Student: The target is restriction endonuclease subunit S, from the Terrabacteria group.

Target sequence: MNIDTRDWRGFKIEDLFSHFERGKANQTKLEEGSEVFYVGAKRDNNGVMLHCAYDENLISKGNCIVFISNGQGSVGYANYMNIDFIASTDLILGYADWLNEPIGLFLSTIFSLERPKYSFGRKWGRYLKTTVVDLPIQRDSYGQPVIDASNRFSPKGYIPDWKYMEELIGSIWSDLYMRLIVGHIAQRIQ

Starting binder: MTERERRRRERERRYEERMRRAEEIMRRAREEGMSDAAYRALAFLLLTIVDYLQLLDLEEDRRRR

The predicted pose of the binder on its target:
Amino acid sequence: MNIDTRDWRGFKIEDLFSHFERGKANQTKLEEGSEVFYVGAKRDNNGVMLHCAYDENLISKGNCIVFISNGQGSVGYANYMNIDFIASTDLILGYADWLNEPIGLFLSTIFSLERPKYSFGRKWGRYLKTTVVDLPIQRDSYGQPVIDASNRFSPKGYIPDWKYMEELIGSIWSDLYMRLIVGHIAQRIQ
Amino acid sequence: MTERERRRRERERRYEERMRRAEEIMRRAREEGMSDAAYRALAFLLLTIVDYLQLLDLEEDRRRR
């Protein structure tokens, strides 16, 4: 796999998303159950801490990027959540019409790698809307940036290359998803 | 209870296989001369995807009930 970032361009995270929401819960608000995940300020296991009962007042919509904005050791990490869940108040959730599973996995990786690591007196949530990340951009057949006259994502009119993100994740996903029983045959085909 | 335990063991086996595949990808990348910065980014991406696949397996087992 060969990833070359020299032709990537900067995007402010705020400009990528339609809106952000903060999580609504802490563990004291949860009812026992097994209907939905409770997600918290936790790096591993996609942030899942436990199962609990559905609660229409606490539920957050899936298909979002989950930023850990408060907590020790995990601030700045991002995950993608595909399904509805209950989110800790330590989380900020980003929503956008371009967002899907592969793009979410790509971007959550980039956001986690670009997280500010040395901000002792500041929380990631305050910087979330000002952080700039480099992303692949759409280019024409001559290698020139495709320009969006409405500047939806960038003041320079750049557009993230959503298809590049989907294709990169798709290739890795296929390699990792295969079951052990068919893994030998699948390896020969790939 | 036995069925729940069997499903949990299968999820653990799938996780272990995905981690082995990720480690093989990382070994090949290092052998091909991948830079330290790119290597760390690839490791992070692989772990992100493996953890996400584990979440999908857990949710699938829940829905089959």

Every structure and binding effect here is computed rather than measured.

What happens when the binder takes alanine 22 to lysine and tyrosine 52 to aspartate?

Tutor: The predicted effect is strongly negative. Tyr52, on the binder's second helix, lies against target Tyr80, Asn82, Leu105 and Trp173 and hydrogen-bonds to Glu101, while Ala22, on the first, only grazes target Leu176. The mutant cannot be placed reliably. Losing the ring and putting an acid beside Glu101 may be responsible, though the mutations are not separated.

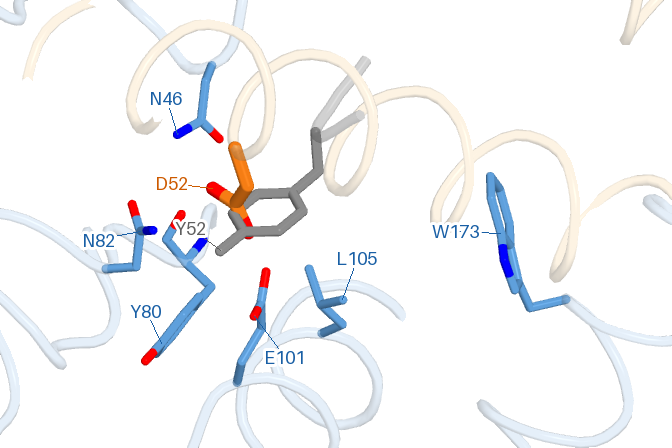
Tyrosine 52 to aspartate, with the old side chain gray, the new one orange, and target residues including Tyr80, Glu101 and Trp173 blue. Only one of the repeated predictions is pictured each time, with dashes for its possible hydrogen bonds; some don't hold up in repeat predictions, and the text doesn't count them.

Student: What about leucine 45 to asparagine with tyrosine 52 to valine?

Tutor: Computed binding goes down, and the binder sits differently. Residue 45 leaves target Thr109, Ile169 and Ile172 and hydrogen-bonds to the backbone of Met1. Val52 touches target Trp173 and Leu176 but cannot bond to Glu101. Either loss could matter.

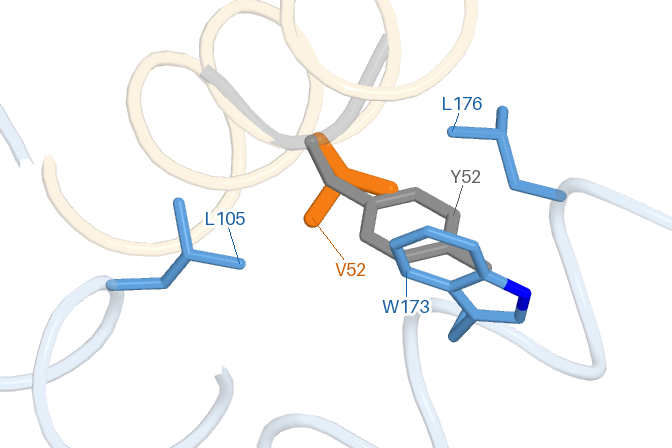
Tyrosine 52 to valine near target Leu105, Trp173 and Leu176, with the old binder laid onto the new pose.

Student: And leucine 53 to glutamate?

Tutor: It is predicted to be neutral. Like leucine, Glu53 rests against target Trp173, and it adds a hydrogen bond to it. Binder Arg28 gains a salt bridge with target Asp175, while binder Leu56 loses Trp173. Glutamate's carbon stem may replace some of leucine's packing. The starting design remains the current lead.

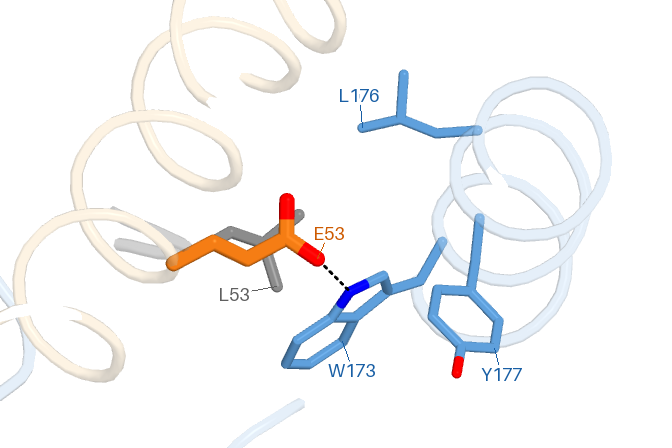
Leucine 53 to glutamate beside target Trp173, Leu176 and Tyr177.

Student: How does glutamate 59 to lysine fare?

Tutor: It is predicted to weaken binding. Both side chains touch target Ile83 from late in the second helix, and the mutant even gains contacts elsewhere. The charge reversal may be unfavorable, but the contacts do not explain the result.

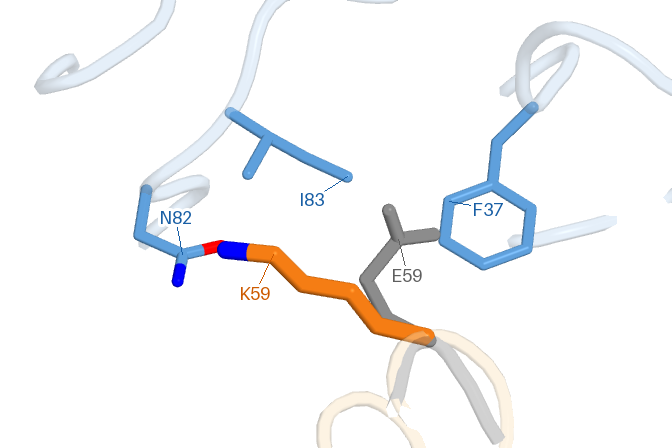
Glutamate 59 to lysine near target Phe37, Asn82 and Ile83.

Student: What does leucine 45 to valine do?

Tutor: It is predicted to be harmless, though it is not kept. Val45 holds on to target Thr109 and Ile172 but no longer reaches Ile169. A smaller hydrophobic side chain seems sufficient for this largely nonpolar patch.

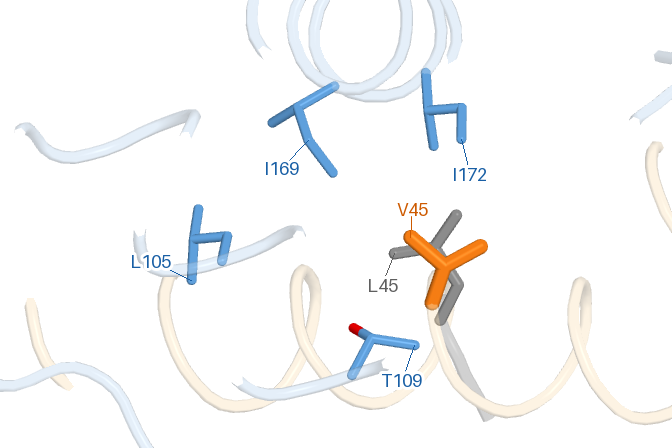
Leucine 45 to valine among target Leu105, Thr109, Ile169 and Ile172.

Student: What about tyrosine 52 to glutamine with arginine 62 to serine?

Tutor: Computed binding goes down sharply. Before, Tyr52 fills its site around target Leu105 and Trp173, and binder Arg62 hydrogen-bonds to the backbone of target Glu35. Afterwards, no dependable bound arrangement emerges. Glutamine can form hydrogen bonds but lacks a broad ring, which may matter, although the serine could contribute too.

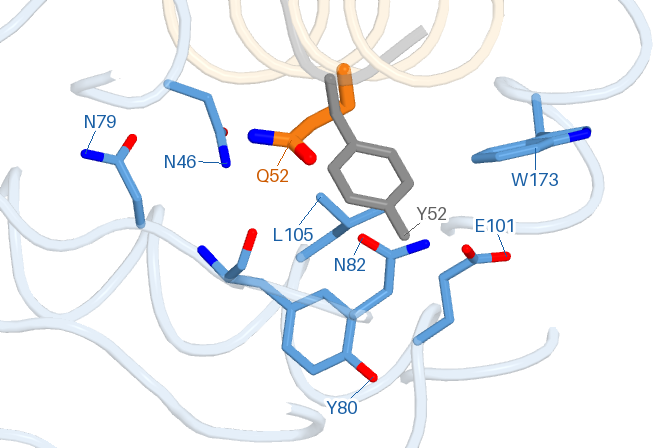
Tyrosine 52 to glutamine, laid onto the earlier pose, near target Tyr80, Glu101 and Trp173.

Student: And tyrosine 52 to methionine alone?

Tutor: That is predicted to be highly deleterious, again leaving the binder's placement uncertain. This mutant isolates position 52. Methionine is hydrophobic but has neither a flat ring nor a donor for target Glu101, so greasiness alone appears insufficient.

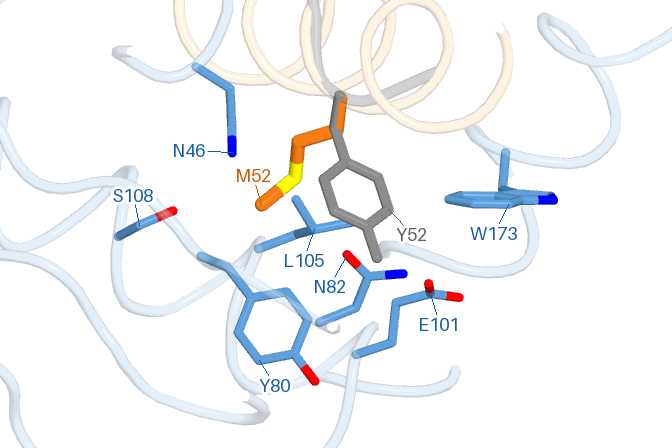
Tyrosine 52 to methionine, laid onto the earlier pose, near target Glu101, Leu105 and Trp173.

Student: What happens with arginine 65 to leucine?

Tutor: The predicted effect is positive, and this mutant becomes the current lead. Neither side chain at the binder's tail makes a lasting target contact, so the cause is unclear. The binder shifts, its Glu32 gaining a hydrogen bond to the backbone of target Met1 and its Glu59 reaching target Phe37.

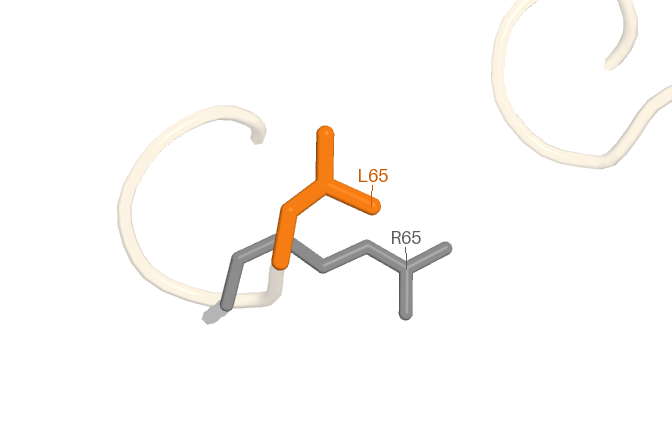
Arginine 65 to leucine, with no target residue near enough to draw.

Student: How about methionine 34 to isoleucine?

Tutor: Computed binding stays about level, so Met34 stays. From the loop between the binder's helices, it leans on target Met1, which isoleucine only brushes. As the binder shifts, its Thr48 gains a hydrogen bond to target Thr109 and its Phe44 loses that residue, so the changes may offset each other.

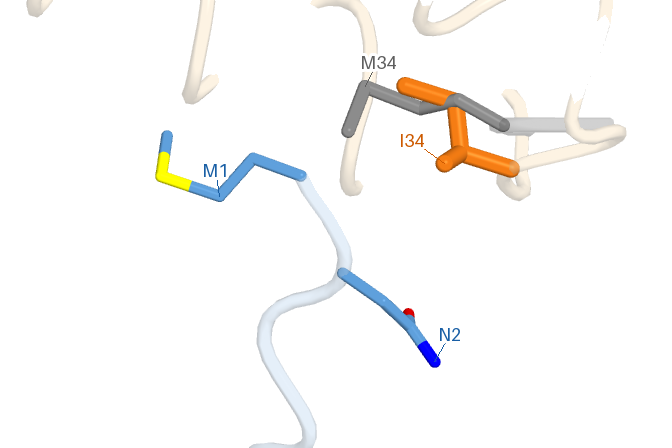
Methionine 34 to isoleucine beside target Met1 and Asn2.

Student: And tyrosine 15 to phenylalanine with glutamate 17 to aspartate?

Tutor: The pair is predicted to be neutral and is not carried forward. Neither first-helix position consistently touches the target in the current lead or the mutant, which may be why these conservative changes matter little.

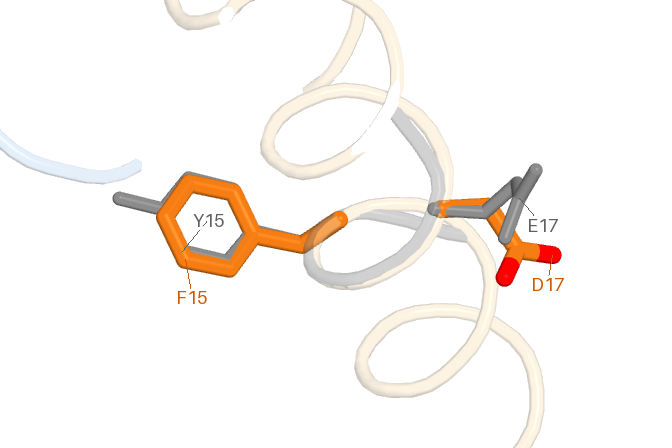
Tyrosine 15 to phenylalanine and glutamate 17 to aspartate, with the old binder laid onto the new pose and no target residue in drawing range.

Student: What does alanine 43 to isoleucine do?

Tutor: It is predicted to be harmless, and the current lead stands. Although position 43 is on the second helix, neither residue engages the target steadily, so the added bulk apparently finds nothing to hold.

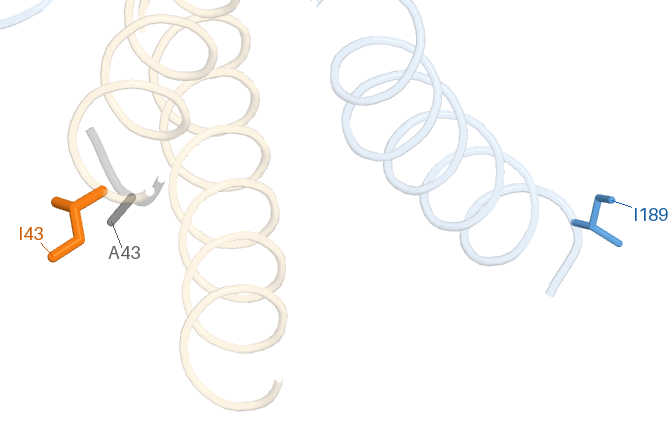
Alanine 43 to isoleucine, with target Ile189.

Student: What about glutamate 23 to phenylalanine with leucine 53 to alanine?

Tutor: Together they are predicted to be harmful. Position 23 stays out of regular contact. Leu53 spans target Trp173, Leu176 and Tyr177 in the current lead, whereas alanine keeps only Trp173. Lost hydrophobic packing is a plausible cause, though this pair cannot establish it.

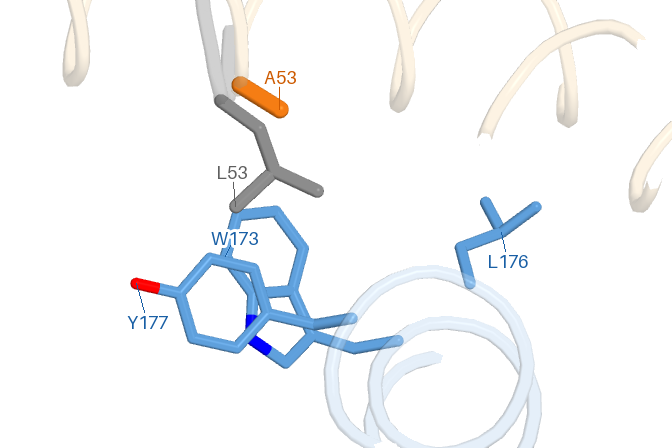
Leucine 53 to alanine near target Trp173, Leu176 and Tyr177.

Student: And leucine 53 to valine by itself?

Tutor: Computed binding goes down. Val53 likewise keeps target Trp173 and loses Leu176 and Tyr177. Since glutamate is tolerated in the starting design, reach may matter more here than hydrophobicity alone. Valine also favors helices less than leucine does.

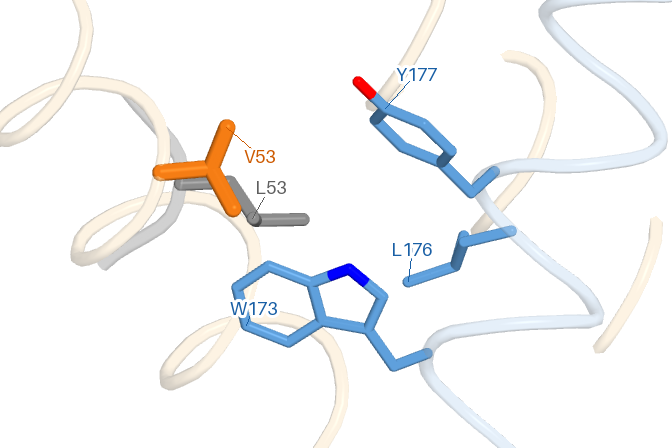
Leucine 53 to valine near target Trp173, Leu176 and Tyr177.

Student: How does leucine 53 to methionine with glutamate 59 to asparagine fare?

Tutor: This mutant is predicted to strengthen binding, and both mutations join Leu65 in the current lead. Met53 covers target Trp173 and Leu176, though not Tyr177, and Asn59 retains target Phe37 and Ile83. The binder shifts, and its Thr48 hydrogen-bonds to target Thr109. Methionine's flexible length could help, as could removing a charge beside nonpolar residues, but neither can be credited alone.

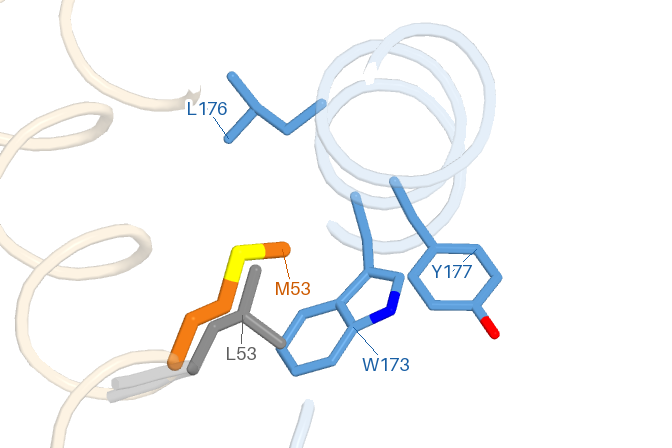
Leucine 53 to methionine beside target Trp173, Leu176 and Tyr177.

Student: What about isoleucine 49 to valine with leucine 55 to phenylalanine?

Tutor: Computed binding goes up, and both enter the current lead. Val49 keeps isoleucine's partners, target Ile169, Ile172, Trp173 and Leu176. Phe55 keeps target Phe37, Asn46 and Met81 and adds Asn45, Val48 and Ile83. The larger ring plausibly fills this mostly hydrophobic patch better, although its effect is not isolated from the valine's.

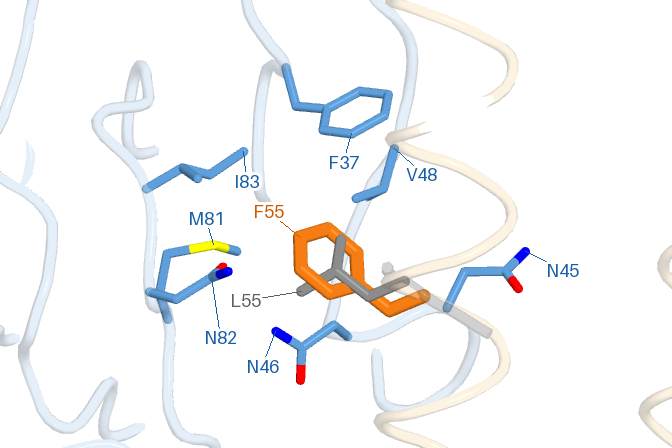
Leucine 55 to phenylalanine among target Phe37, Asn45, Asn46, Val48, Met81 and Ile83.

Student: And aspartate 51 to arginine?

Tutor: The predicted effect is neutral, and it is not kept. Asp51 has no regular target partner, while Arg51 comes near the like charge of target Arg43. A new hydrogen bond between binder Arg62 and target His51 may offset any repulsion.

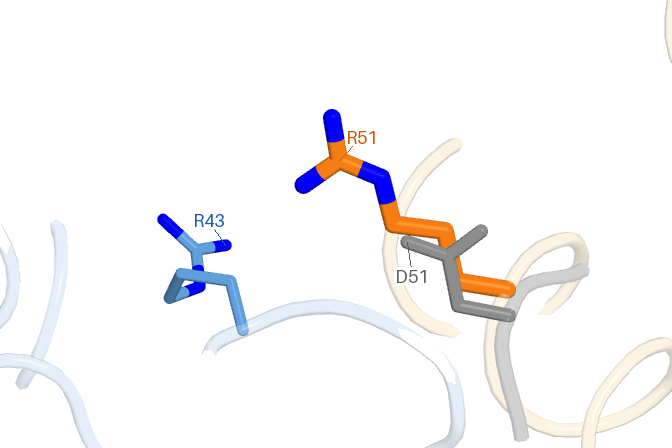
Aspartate 51 to arginine near target Arg43.

Student: What happens with glutamate 17 to glutamine and tyrosine 52 to histidine?

Tutor: Computed binding is about unchanged, so the current lead stands. Residue 17 touches target Leu180 either way. His52 loses target Asn82 but retains Tyr80, Leu105, Trp173 and the hydrogen bond to Glu101. Unlike aspartate, valine, glutamine and methionine, histidine combines an aromatic ring with a hydrogen-bond donor, which may be what this site needs.

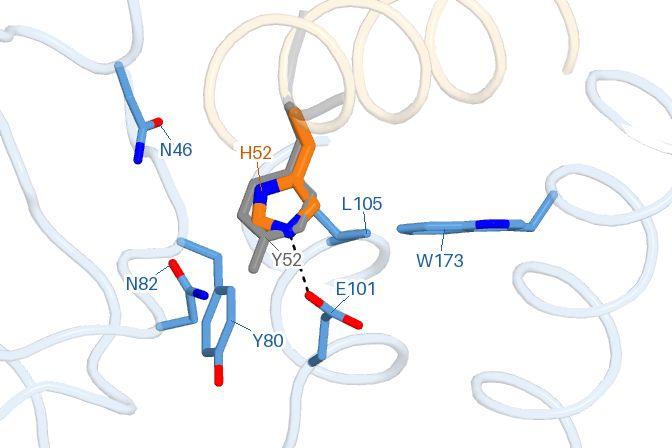
Tyrosine 52 to histidine among target Tyr80, Asn82, Glu101, Leu105 and Trp173.

Student: Which design is best overall?

Tutor: The one carrying Val49, Met53, Phe55, Asn59 and Leu65. Its predicted binding is far better than the starting design's, and its interface is modelled with confidence.

Final binder: MTERERRRRERERRYEERMRRAEEIMRRAREEGMSDAAYRALAFLLLTVVDYMQFLDLNEDRRRL

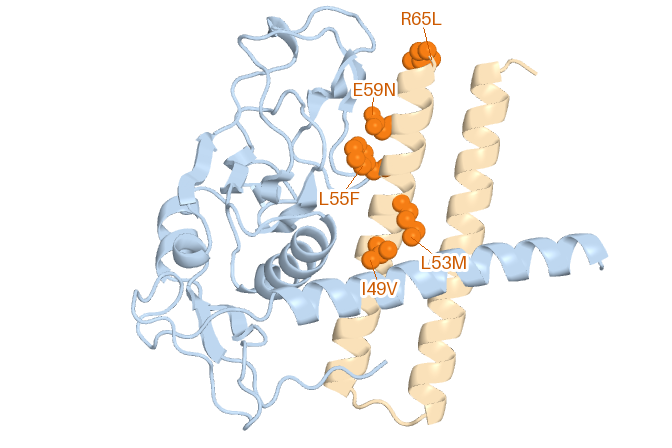
The whole final complex, with the target pale blue, the binder pale orange, and side chains that differ from the start as orange spheres.

Student: What does this target want from a binder?

Tutor: The predictions favor an interface carried mainly by the binder's second helix. Position 52 needs an aromatic donor, tyrosine or histidine, lying against target Tyr80, Leu105 and Trp173 and bonding to Glu101. Binder positions 45 and 49 suit hydrophobic side chains around target Ile172, and valine appears large enough. Position 53 prefers a longer side chain, such as leucine or methionine, across target Trp173 and Leu176. Phenylalanine at 55 and asparagine at 59 are favored near target Phe37, each as part of a pair of mutations. Leucine is favored over arginine at 65, and meets target Ser34 and His51 in the final model.

The predictions argue against nonaromatic residues at 52, short ones at 53 and lysine at 59, and, less certainly, against a polar residue at 45.